Client: The target is a CSD domain-containing protein from an Acidobacteriota bacterium.

Target sequence: MKDSGFVKALKDMNLRYPEGKITNFFPEKGYGFITNQKGEKIFFFLPEVDTMGCRIEDIRKGMRVGYDVSLTAKGRRISRMKILSEH

Starting nanobody: QVQLVESGGGLVQAGGSLRLSCAASGFSVSGSRSRWYRQAPGKEREWVAAILGARGYTYYADSVKGRFTISRDNAKNTVYLQMNSLKPEDTAVYYCNVKHFLGRYSSDDYWGQGTQVTVSA

Consultant: Every structure and every effect on binding described here comes from computation, not measurement.

Client: Numbering sequentially along each chain, what does L52F+G53R+Y57L+S106A do to the nanobody in the first round?

Consultant: It is predicted to be very harmful. In the starting CDR2, L52 rests against target I56, and Y57 against target P27, E28 and I56. Binder G53 and S106 only graze the target. The variant cannot be placed reliably, so its contacts are unknown and no single substitution can be blamed.

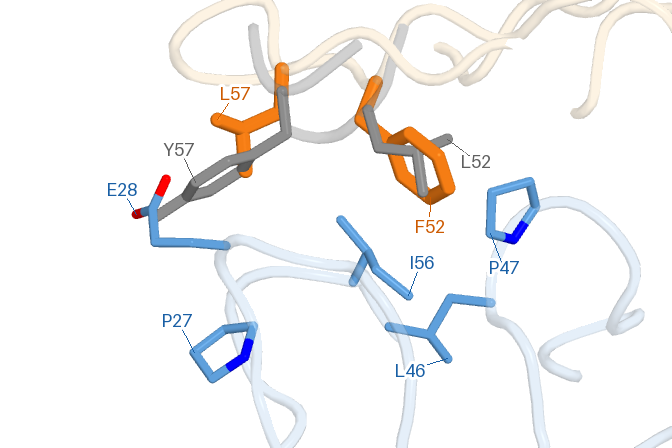
L52F and Y57L near target P27, E28 and I56, with old side chains gray, new ones orange and target residues blue. Only one of the repeated predictions is pictured each time, with dashes for its possible hydrogen bonds; some don't hold up in repeat predictions, and the text doesn't count them.

Client: What about G103Y+Y105V in CDR3?

Consultant: The modelled interface deteriorates, and the starting design stays. Binder G103 skims target G53, while Y105 lies against target S85. Crowding at 103 or loss of the ring at 105 could be responsible, but the variant's position is too uncertain to tell.

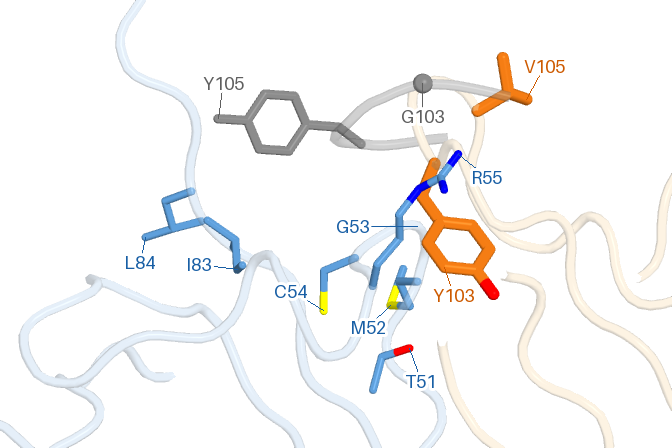
G103Y and Y105V overlaid on the earlier pose, near target G53, C54 and I83.

Client: How does L52F+G53I+Y105K+S106A fare?

Consultant: It is predicted to bind far more weakly than the start. It changes the residues that meet target I56 and S85, and no dependable binding position emerges. As in the first round, binder G53 gains a bulky side chain near target I56 and E57, which might crowd the loop, although the two rounds share other substitutions too.

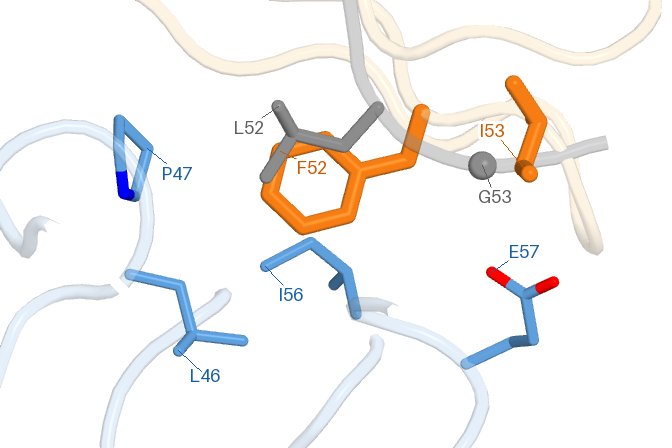
Binder L52F and G53I beside target L46, P47, I56 and E57.

Client: And S107A alone?

Consultant: That is predicted to be helpful, and it becomes the best design so far. In CDR3, S107 hydrogen-bonds to the backbone of target G53, whereas alanine only brushes that residue. Elsewhere, binder L52 gains contact with target P47. The hydroxyl's bond may not repay the cost of shedding water, or the smaller residue may let the binder settle better.

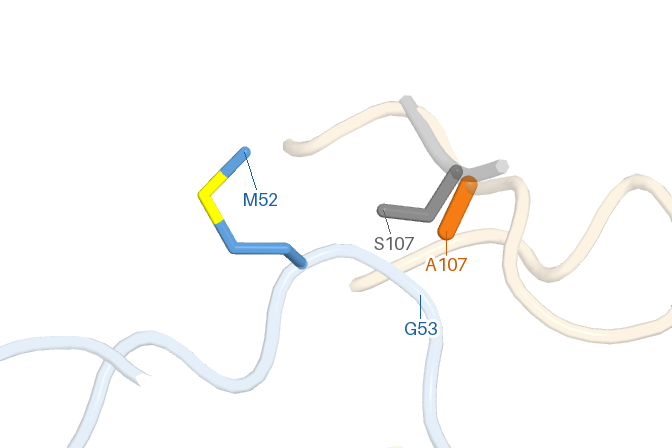
S107A beside target M52 and G53.

Client: With A107 carried forward, what does R33D+F101K do?

Consultant: It is predicted to be harmless but no real gain, so it is not kept. In CDR1, R33 hydrogen-bonds to the backbone of target L46, P47 and V49. D33 instead lies against target R55 and bonds to the backbone of target I56. In CDR3, F101 covers target G53, C54 and R55, while K101 keeps only the arginine contact and brings like charges together. Binder R35 gains contacts with target L46 and P47, and binder D62 forms a salt bridge with target K74. Gains and losses may cancel.

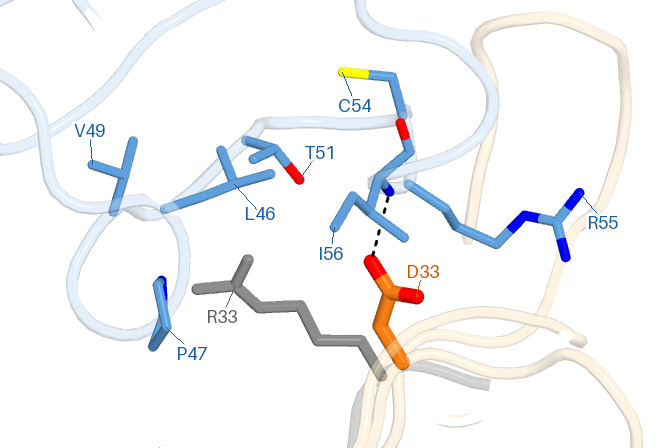
R33D among target L46, P47, V49, R55 and I56.

Client: What happens with S30R+L52F?

Consultant: The modelled interface improves, making this the best design so far. Binder position 30 has no lasting target contact with either side chain. F52 meets target L46, P47 and I56, as leucine does, and its larger ring may fill that hydrophobic patch better. The binder also shifts: R33 loses its backbone bonds to target L46, P47 and V49, while R35 gains bonds to the backbone of L46 and V49. Neither substitution is tested alone, so the credit belongs to the pair.

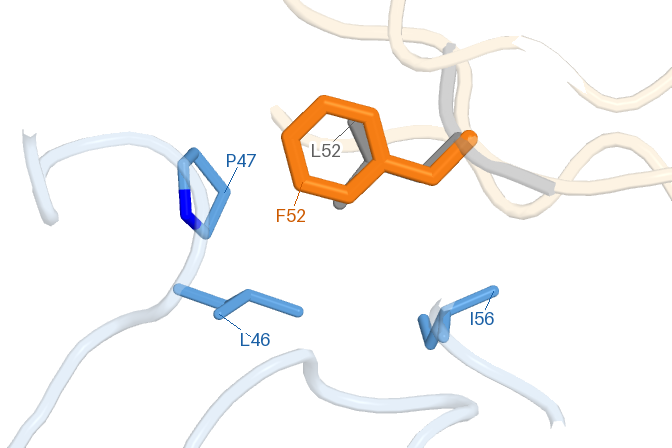
L52F against target L46, P47 and I56.

Client: Building on that, how about G31D+R35I+G53H+R104L?

Consultant: Predicted binding is much weaker. Isoleucine cannot reproduce R35's hydrogen bonds to the target backbone, and leucine cannot keep R104's salt bridge with target E86. Both binder glycines have only glancing contacts beforehand. Losing the arginines is a plausible cause, though there is no trustworthy model of the new complex.

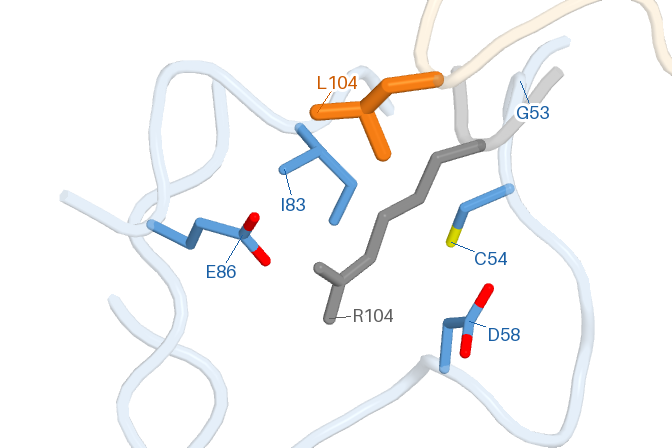
R104L overlaid on the earlier pose, near target D58, I83 and E86.

Client: What does A54S do by itself?

Consultant: The modelled interface is essentially unchanged, and the substitution is not kept. This CDR2 residue hydrogen-bonds to target E57 through its own backbone, which serine does just as alanine does.

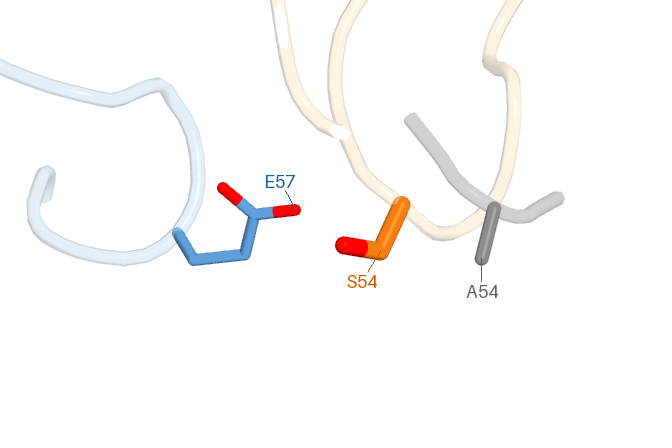
A54S beside target E57.

Client: And A54S+D109T?

Consultant: This pair is predicted to be harmful. The bond to target E57 persists, and binder R104 even gains a salt bridge with target D58. Since A54S alone is neutral, suspicion falls on D109T, but neither residue at 109 touches the target steadily. The contacts do not explain the loss.

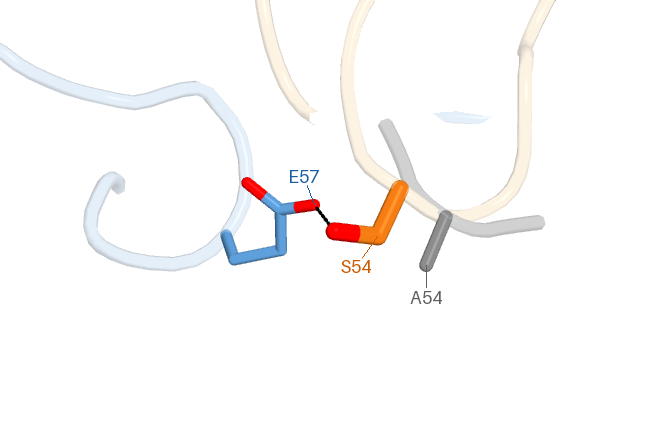
A54S, from A54S+D109T, beside target E57.

Client: What about A54S+D108A?

Consultant: It is predicted to be harmless, and the best design so far stands. The backbone bond to target E57 remains, and binder position 108 makes no consistent contact before or after. This aspartate appears more dispensable than its neighbor.

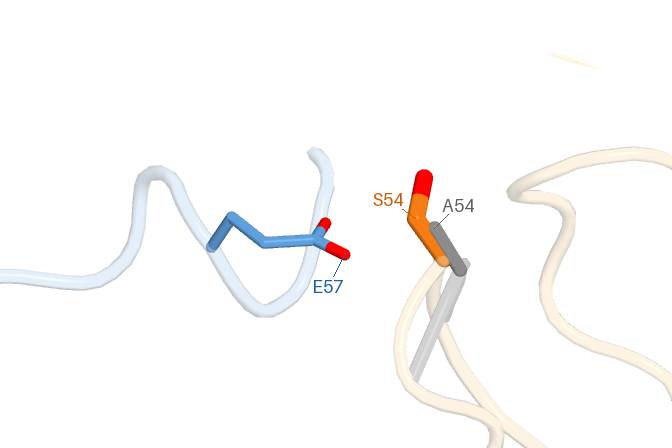
A54S, from A54S+D108A, beside target E57.

Client: How does the round with R33Y+R55K+F101H+R104H go?

Consultant: The variant is predicted to bind more weakly. Binder position 33 trades target L46, M52 and C54 for target R55 and I56. H101 retains little of phenylalanine's packing, H104 lacks the salt bridge to target E86, and binder K55 loses a faint contact with target E57. As the binder shifts, its L102 gains contacts with target L46 and C54, but W47, F52 and A54 let go of target E48, I56 and E57, respectively. The scattered losses seem to outweigh the gains.

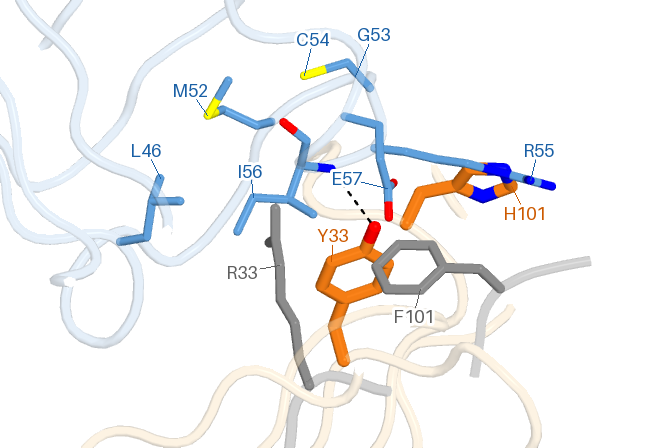
R33Y and F101H near target M52, C54, R55 and I56.

Client: What comes of G53H+Y57M+Y59Q+K99R?

Consultant: The modelled interface deteriorates sharply, with no reliable placement of the binder. Beforehand, binder G53 and K99 make only light contact, while Y57 covers target P27, E28 and I56. Y59 bonds to the backbone of target P27 and nestles against K29, G30, F45 and P47. Replacing both CDR2 rings with flexible chains probably sacrifices much of that fit.

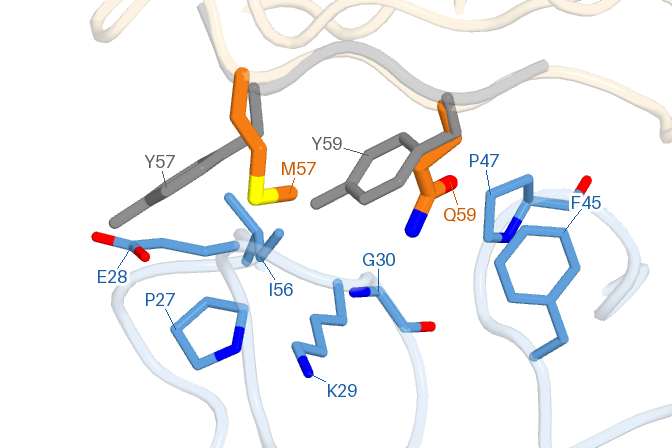
Y59Q and Y57M overlaid on the earlier pose, near target P27, E28, F45 and P47.

Client: And R35V+Y59N?

Consultant: It is predicted to be very harmful. Valine cannot donate R35's hydrogen bonds to the target backbone, and asparagine is too small to span Y59's patch. The new contacts cannot be established, but both substitutions plausibly loosen the hold around target P47.

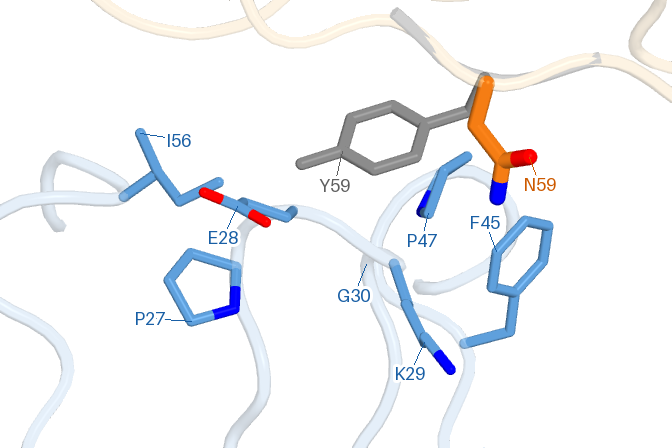
Y59N overlaid on the earlier pose, near target P27, G30, F45 and P47.

Client: What about Y59I+F101M?

Consultant: Much weaker binding is predicted, and the complex has no convincing arrangement. Both replacements are hydrophobic, but they remove the flat rings lying against target F45 and P47 on one side and target G53 to R55 on the other. Hydrophobicity alone seems insufficient at one or both sites.

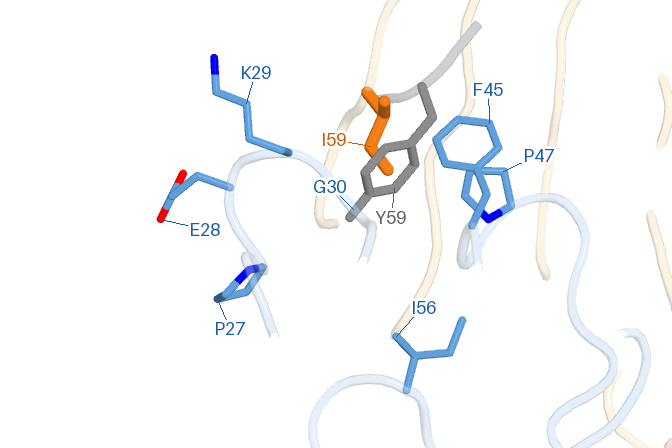
Y59I near target P27, G30, F45 and P47.

Client: How does K99F do alone?

Consultant: The modelled interface deteriorates greatly. In CDR3, K99 only grazes target D50 and M52 in the best design so far, and F99 just brushes target G53. Such light contacts hardly explain the size of the effect. However, K99 forms a salt bridge with D50 in the starting design, so the charge may matter, or the rigid ring may fit poorly.

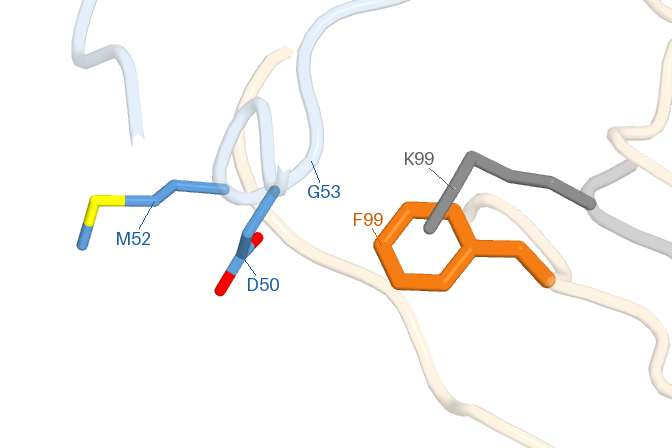
K99F near target D50, M52 and G53.

Client: And Y59L alone?

Consultant: It is predicted to bind far more weakly, with no well-defined position on the target. Leucine has neither the hydroxyl for bonding to target P27 nor the ring that lies against G30, F45 and P47. This isolates binder position 59, and suggests that losing the tyrosine could by itself account for the earlier rounds with glutamine, asparagine or isoleucine there.

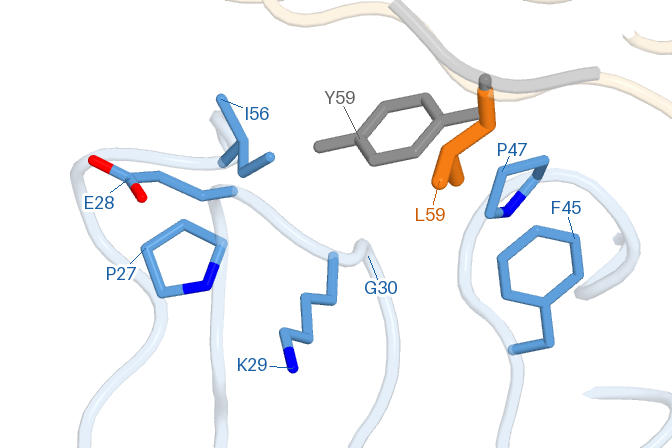
Y59L overlaid on the earlier pose, near target P27, G30, F45 and P47.

Client: What does R33D+A54S+Y57K+D108A do?

Consultant: It is predicted to bind more tightly and becomes the best design so far. D33 gives up arginine's contacts with target L46, M52 and C54 to sit against I56 and hydrogen-bond to its backbone, presumably accepting from the amide NH. Binder A107 also settles against target G53.

There are losses too. S54 and K57 only skim target E57 and E28, respectively, F52 leaves target L46, and Y59 loses its bond to target P27 and its contact with K29. Because A54S+D108A is neutral, R33D or Y57K is the likelier source of the gain. Neither is isolated, and R33D brings no net benefit when paired with F101K.

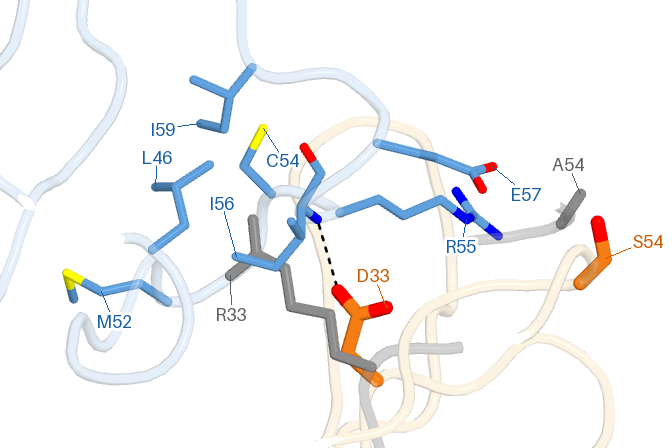
R33D and A54S near target R55, I56 and E57.

Client: From there, what about S54G?

Consultant: Predicted binding is about the same, so serine stays. Both residues make only slight contact with target E57, consistent with this binder position accepting various small residues.

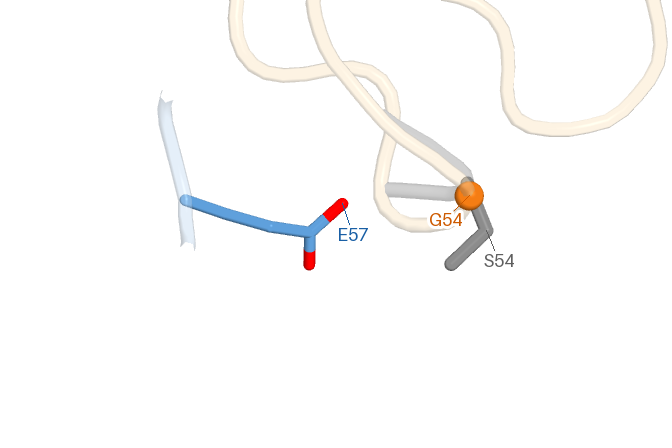
S54G beside target E57.

Client: Which design is best overall?

Consultant: The one carrying S30R+R33D+L52F+A54S+Y57K+S107A+D108A. It is predicted to bind much more tightly than the start, with moderate confidence in the modelled interface.

Final sequence: QVQLVESGGGLVQAGGSLRLSCAASGFSVRGSDSRWYRQAPGKEREWVAAIFGSRGKTYYADSVKGRFTISRDNAKNTVYLQMNSLKPEDTAVYYCNVKHFLGRYSAADYWGQGTQVTVSA

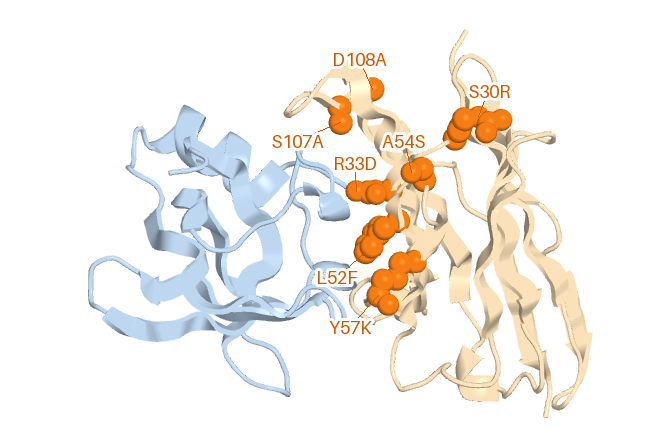
The final complex, with the target pale blue, the binder pale orange and side chains that differ from the start as orange spheres.

Client: So what does this target want from a binder?

Consultant: The predictions favor aromatic side chains around target P47, with binder W47 and Y59 also meeting target F45, and F52 reaching target I56. Y59 has the clearest support, probably for its ring, since its hydrogen bond is absent from the best design. Alongside them, binder R35 donates hydrogen bonds to the backbone of target L46, P47 and V49, while D33 engages the backbone of I56.

In CDR3, the favored design lays F101 over target G53 to R55 and Y105 against target C54, I83 and E86. The backbone of S106 and the small A107 both meet target G53. Salt bridges join binder K99, R104 and D62 to target D50, E86 and K74, respectively, though only K99 among these is tested alone.

The predictions tolerate small residues at binder position 54 and alanine at 108. They argue against a nonaromatic residue at 59 or phenylalanine at 99 and, less certainly because the substitutions come in groups, against bulk at binder position 53 or replacing R35, F101, R104, Y105 or D109.